The target is a bacterial SWIM-type domain-containing protein, possibly just one domain of the full chain. Its site is almost entirely helical, with a patch of methionine, leucine, alanine and phenylalanine side chains alongside charged residues, most of them acidic. The binder is a nanobody.

Target sequence: MEEIIFKVKGSAQDPYKVTFTKNKNNINAFCTCPADENGQYCKHRFAIMAGESEAVVSSNKEQAMVIKSWLPGSDLEEALMELAVAEHEHDKAKKRLSAAKKNIARAMRQ

Starting nanobody: EVQLVESGGGLVKPGGSLRLSCAASGRSISNFVLAWFRQAPGKEREFVSAIMFGTSTLYADSVKGRFTISRDNAKNSLYLQMNSLRAEDTAVYYCAATKSLTFPTRVETMDYWGQGTLVTVSS

Here is the predicted structure of the unmutated complex.
């Protein structure tokens, strides 16, 4: 099992601790921020997963690229694809709703 | 910094096939979410397909079953195999890349764009 820990500047006075672990294709990510404490994903973990290190205040900024290299084939990448599918379907539904509202408004004036 | 160059566009009859290529330079594509978008005359640029770092793929409903996205990290290239082409597939096709892990189907998510390659499907 591999583990990499970052300190990440956020909205709090003290940096958040962001921990990534890898066991074969299983990747877990934890953050001490309020979003993760509430069971939600957070920008701190996503930035590091993308290889971004601007907010990293620990001395290991270069290790963000190691985290990014873990993603291909991982269970976490599979979850990201499921999220992308859901996001796309949400955008499609939003456009359909807007079009339906316009259509009924037009029908009311005929 | 990444430069993307599309190729493989052209004129094809309905029912035909084309394979688009996107050659990347400057950085390895293995670190990007890659996508194809297209823009027909007078319309907004629209999502066609995306591929994550590995092999996970997403397709617009209008192209599912007809188009196949793939990547070759060793050749630093992205591909789009287009089969059973229709007149409504006529567009300029764009290769795109992003570091973002969310919203890979949105134009505004993409960090890098190619110049486009024209595909015309006509009798």
């Amino acid at each position: 099992m591999e583990e990499i820990i970052f300190k990440v500047k956020g909205s709090a006075q003290d940096p958040y601790k962001v921990t990534f672990t890898k066991n074969k294709n299983n990747i877990n990510a934890f953050c001490t921020c309020p979003a993760d404490e509430n069971g939600q994903y957070c920008k701190h973990r996503f930035a590091i997963m993308a290889g971004e290190s601007e907010a990293v205040v620990s001395s290991n900024k270069e290790q963000a690229m190691v985290i990014k290299s873990w993603l291909p084939g991982s269970d976490l990448e599979e979850a990201l694809m499921e999220l992308a599918v859901a996001e796309h379907e949400h955008d499609k539904a939003k456009k359909r709703l807007s079009a339906a509202k316009k259509n009924i408004a037009r029908a009311m004036r005929q | 910094e990444v430069q993307l160059v599309e190729s493989g566009g052209g004129l094809v009859k309905p029912g035909g096939s084309l394979r688009l290529s996107c050659a990347a330079s400057g950085r390895s594509i293995s670190n990007f979410v890659l996508a194809w978008f297209r823009q027909a005359p007078g319309k907004e640029r629209e999502f066609v397909s995306a591929i994550m770092f590995g092999t996970s793929t997403l397709y617009a409903d209008s192209v599912k079953g007809r188009f196949t996205i793939s990547r070759d990290n060793a050749k630093n290239s992205l591909y789009l195999q287009m089969n059973s082409l229709r007149a409504e597939d006529t567009a300029v096709y764009y290769c795109a890349a992003t570091k973002s892990l969310t919203f890979p189907t949105r134009v505004e998510t993409m960090d890098y764009w190619g110049q486009g390659t024209l595909v015309t499907v006509s009798s």

Numbering runs sequentially along each chain and follows no antibody scheme. All structures and mutation effects here are inferred from computed models of the interface, with nothing measured. Each candidate is built on the best design so far, the parent, and compared with it.

The first candidate carries L101W in CDR3, where the leucine sits against target M49, A50 and L80. The binder with L101W is predicted to underperform the parent by a wide margin. It settles into no reliable position, so there are no new contacts to read. The likely trouble is size, with an indole too bulky for the hydrophobic space that leucine occupies.

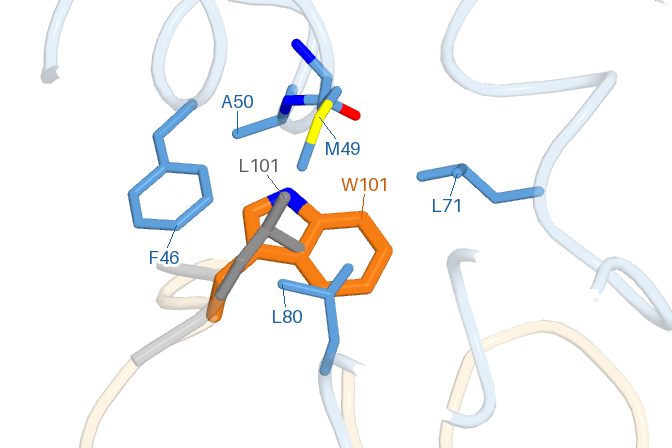
L101W is shown with target F46, M49, A50, L71 and L80, with the old side chain gray, the new one orange and the target's residues blue. Each close-up shows one of several predicted models, with close polar atoms joined by dashes; a bond that most other predictions lack is treated as absent in the text.

In CDR1, N31L replaces an asparagine that rests against target K68 and makes a backbone hydrogen bond to it. For this binder, N31L helps predicted binding, and the candidate becomes the parent. The leucine keeps the hydrogen bond and shifts its packing to target M65. A nonpolar side chain suits a methionine neighbor, though the benefit could equally come from removing the asparagine.

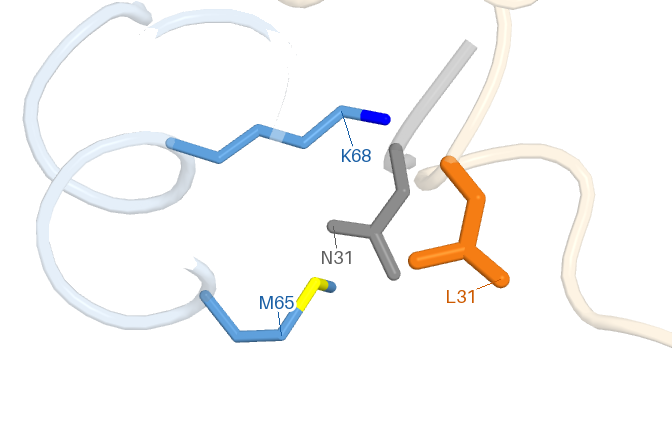
N31L is shown with target M65 and K68.

The next candidate pairs L31W with L101M. In the parent, L31 touches target M65, while L101 lies among target F46, M49, A50 and L80. In simulations of the complex, this variant is predicted to bind less favorably than the parent. W31 adds packing against target K68 and M101 keeps the leucine's partners, so the contacts do not explain the loss. Flexible methionine may fill the patch less snugly, but either mutation could be responsible.

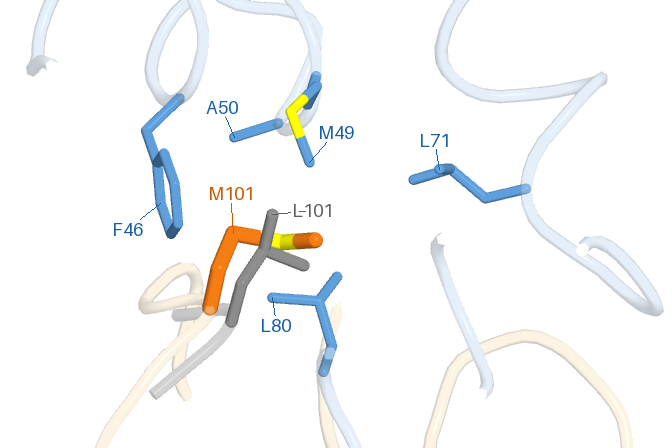
L101M is shown among target F46, M49, A50, L71 and L80.

R106Q changes the CDR3 arginine that forms a salt bridge with target D91. The mutation leaves the modelled hold on the target looser than the parent's. Glutamine, shorter and uncharged, hardly reaches the aspartate, which suggests that the charge pair makes a real contribution.

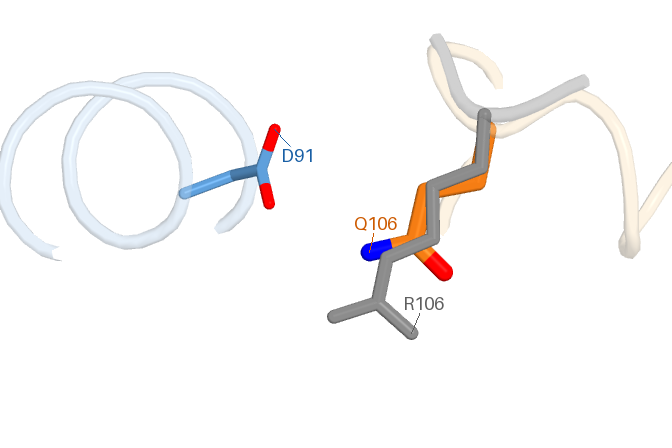
R106Q is shown beside target D91.

L101W comes up again, now in the N31L background, where L101 contacts target F46, M49, A50 and L80. This binder is predicted to fall far short of the parent, and again it cannot be placed with confidence. The same result in both backgrounds points to a local problem with fitting tryptophan.

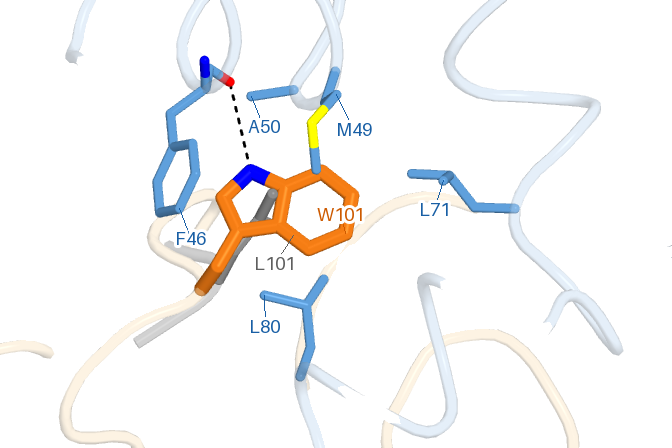
L101W is shown against target F46, M49, A50, L71 and L80.

In CDR2, T57M alters a threonine that only grazes target M81. The mutation is computed to be binding-neutral, and the parent stays. Methionine makes no more of that contact despite its length, so this side chain probably points largely away from the target.

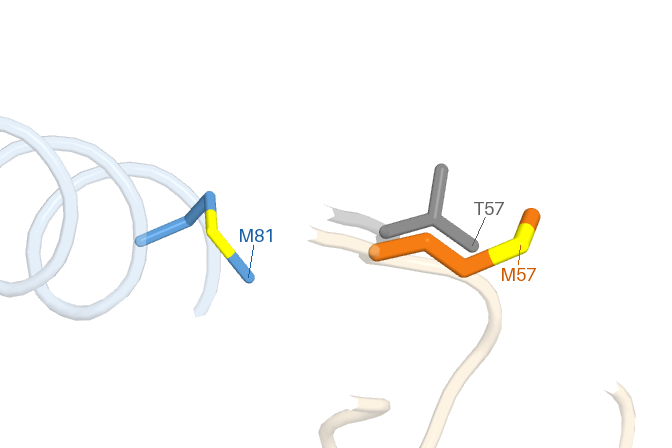
T57M is shown near target M81.

F103G removes a CDR3 ring that lies against target E87, at a position whose backbone also hydrogen-bonds to that glutamate. In the simulated complex, the variant is predicted to bind about as favorably as the parent, and it is not carried forward. The backbone bond survives without the ring. Elsewhere, binder S30 and S56 gain hydrogen bonds to target K68 and E77 respectively, binder M52 reaches target L80, and binder T105 loses its hydrogen bond to target H88. Either the ring matters little or these adjustments make up for it.

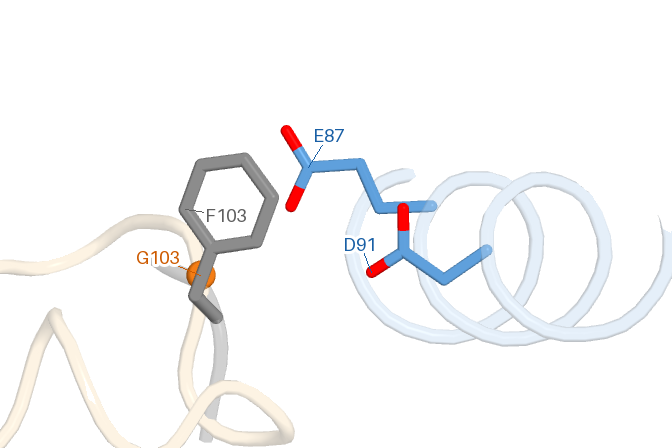
F103G is shown with target E87 and D91.

Back in CDR1, F32R puts a positive charge in place of a phenylalanine that just brushes target K68. It leaves the predicted grip much as it was, so the parent is retained. The arginine is equally peripheral, which may be why a like charge near the lysine is tolerated. New packing of binder L31 on target K68 and S69, and of binder M52 on target L80, brings no net benefit.

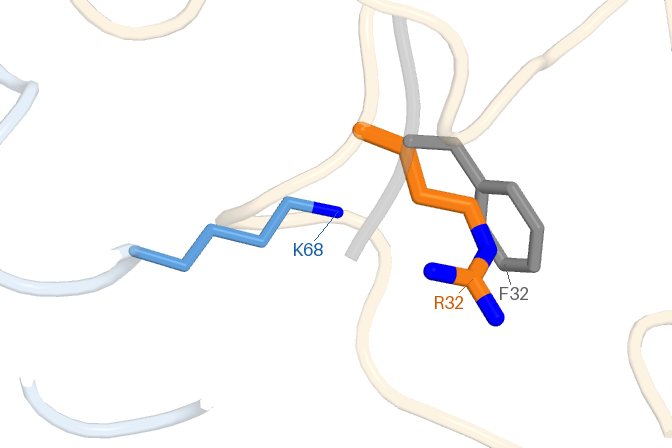
F32R is shown near target K68.

T102D changes the CDR3 threonine that rests on target F46. The binder with T102D is expected to underperform the parent severely, and no trustworthy arrangement of the complex emerges. Burying a carboxylate against a phenyl ring is probably costly, and repulsion from nearby target E87 may add to the penalty.

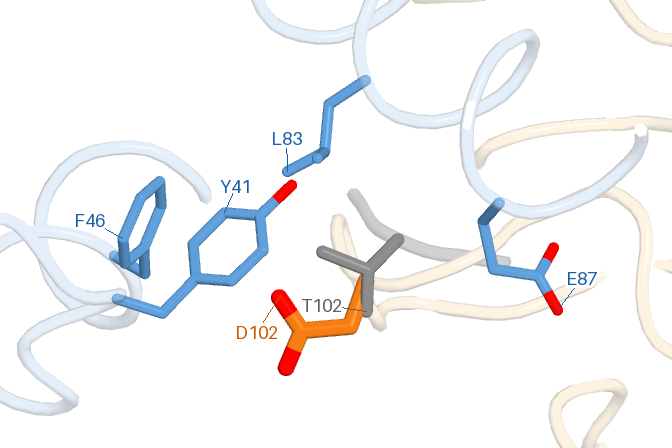
T102D is shown with target Y41, F46, L83 and E87.

T57A trims the CDR2 threonine at the fringe of target M81. This mutation is computed to help binding and joins N31L in the new parent. Alanine is just as marginal a contact, but binder M52 now meets target L80. That contact also appeared with F103G and F32R without any gain, so it is a weak explanation. Since methionine at 57 was neutral, a small residue may let the loop settle better.

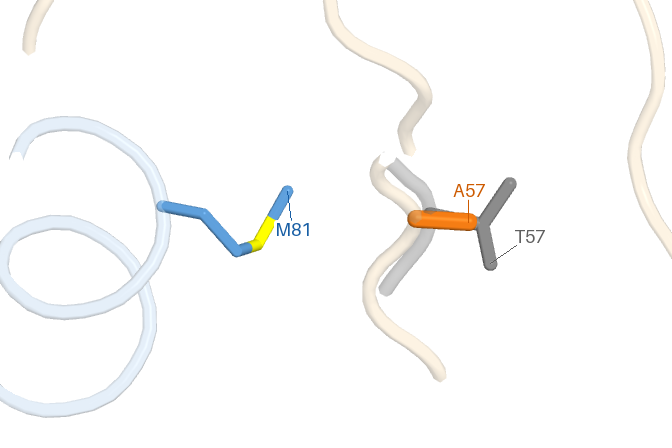
T57A is shown near target M81.

L101Y and F103Y come together in CDR3, where the leucine contacts target F46, M49, A50 and L80 and the phenylalanine contacts target E87. The double variant is predicted to bind less favorably than the parent. Y101 hydrogen-bonds to the backbone of target M49 but loses F46, while Y103 extends to target D91. Binder T102 also comes off target F46, and binder L58 off target M81 and V85. Given the tryptophan results, I suspect the ring at 101 wedges the surfaces apart, though this pair does not isolate it.

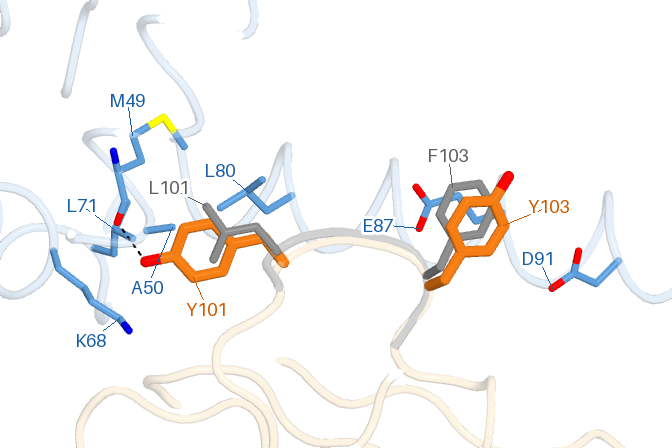
L101Y and F103Y are shown with target M49, A50, K68, L71, L80, E87 and D91.

L31E places an acid where the CDR1 leucine touches target M65 and bonds through its backbone to target K68. The computed hold stays about as it was, and the parent keeps its leucine. Glutamate gives up the M65 contact and retains the hydrogen bond. Packing on M65 therefore looks dispensable, unless a general attraction to the lysine offsets its loss.

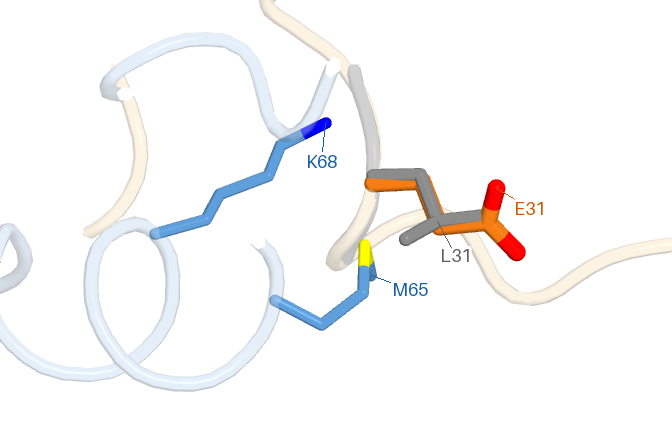
L31E is shown with target M65 and K68.

Another candidate combines M52F with F103G. The CDR2 methionine lies across target E77, L80 and M81, and the CDR3 phenylalanine against target E87. The binder with both mutations is predicted to match the parent, and neither is kept. F52 additionally reaches target A84, while G103 keeps only its backbone bond and binder T105 again loses its hydrogen bond to target H88. As F103G alone was neutral earlier, position 52 seems to accept a ring without profiting from it.

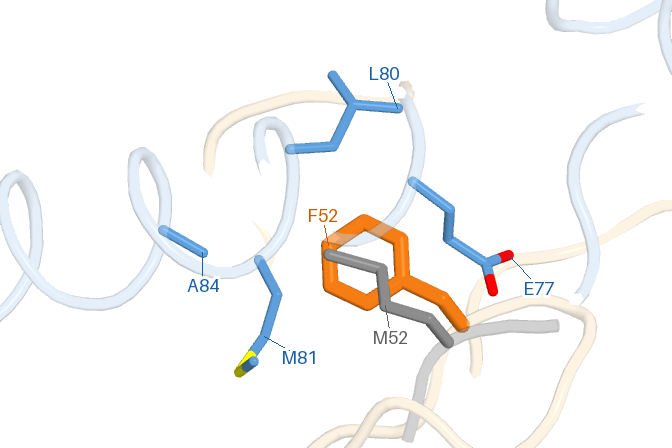
M52F is shown with target E77, L80, M81 and A84.

F103Y and P104F alter adjacent CDR3 residues that touch target E87 and A84 respectively. The pair is predicted to be binding-neutral, so the parent stands. Y103 engages the glutamate as phenylalanine did. F104 spreads onto target M81 while binder L58 loses its contact there, so one hydrophobic contact may simply be replacing another.

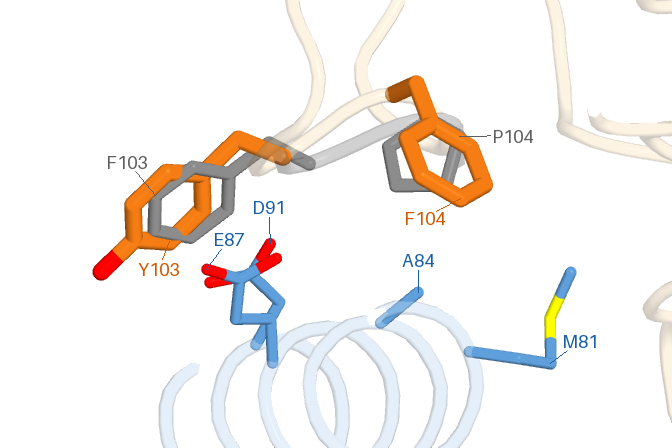
F103Y and P104F are shown with target M81, A84, E87 and D91.

F53L and P104I involve different loops. In CDR2, F53 sits against target K68, L71 and P72 with a backbone hydrogen bond to E77, and in CDR3, P104 rests on target A84. In simulations, this variant is predicted to bind more favorably than the parent, and it takes the parent's place. Both new residues keep the old partners, and the changes appear elsewhere. Binder L31 reaches target S69, binder K99 gains a backbone hydrogen bond to target K68, and binder L101 trades target F46 for L71. That suggests a small reseating of the nanobody, which cannot be credited to either mutation alone.

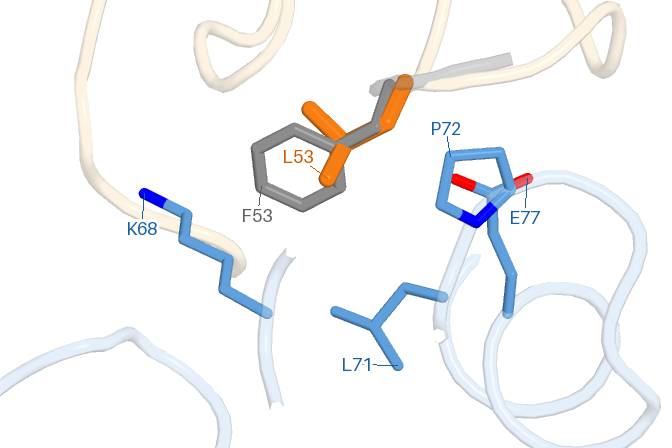
F53L is shown with target K68, L71, P72 and E77.

L53W enlarges the CDR2 leucine now lying against target K68, L71 and P72. It leaves the modelled hold essentially unchanged and is not adopted. Tryptophan keeps those partners and the backbone bond, and adds packing on target E77 and L80. However, the shifts just seen at binder L31, K99 and L101 all reverse, perhaps cancelling what the larger ring gains.

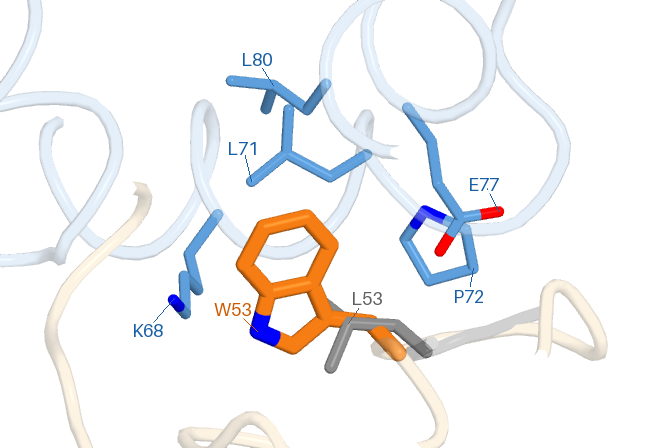
L53W is shown with target K68, L71, P72, E77 and L80.

The best design overall carries N31L, F53L, T57A and P104I. It is predicted to bind far better than the starting nanobody, and its interface is modelled with confidence.

Final nanobody: EVQLVESGGGLVKPGGSLRLSCAASGRSISLFVLAWFRQAPGKEREFVSAIMLGTSALYADSVKGRFTISRDNAKNSLYLQMNSLRAEDTAVYYCAATKSLTFITRVETMDYWGQGTLVTVSS

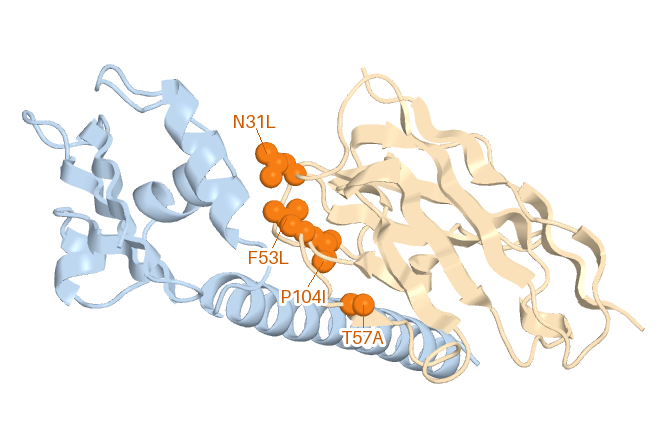
The whole final complex is shown with the target pale blue, the binder pale orange and the side chains that differ from the start as orange spheres.

Against this target, the predictions favor a CDR3 that fits the hydrophobic patch closely. That means leucine at binder 101 against target M49, A50, L71 and L80, and an uncharged threonine at 102 against target F46. They also favor arginine at 106 to pair with target D91. The changes to avoid are tryptophan at 101, and probably other rings there, aspartate at 102, and loss of the charge at 106.

Around that core, the design the predictions favor has nonpolar side chains at binder 52, over target L80 and M81, at 53, beside target L71 and P72, and at 104, on target A84. Leucine at 53 with isoleucine at 104 is a favored combination, and larger aromatics at these positions show no advantage. Alanine is preferred at 57 despite scarcely touching the target. Binder 31 and 103 accept quite different side chains while keeping their backbone hydrogen bonds to target K68 and E87, although leucine is favored over asparagine at 31. Binder F47 and T105 on target H88, L58 on target A84 and V85, and D61 paired with target K92 also belong to the predicted interface, but their preferences remain untested.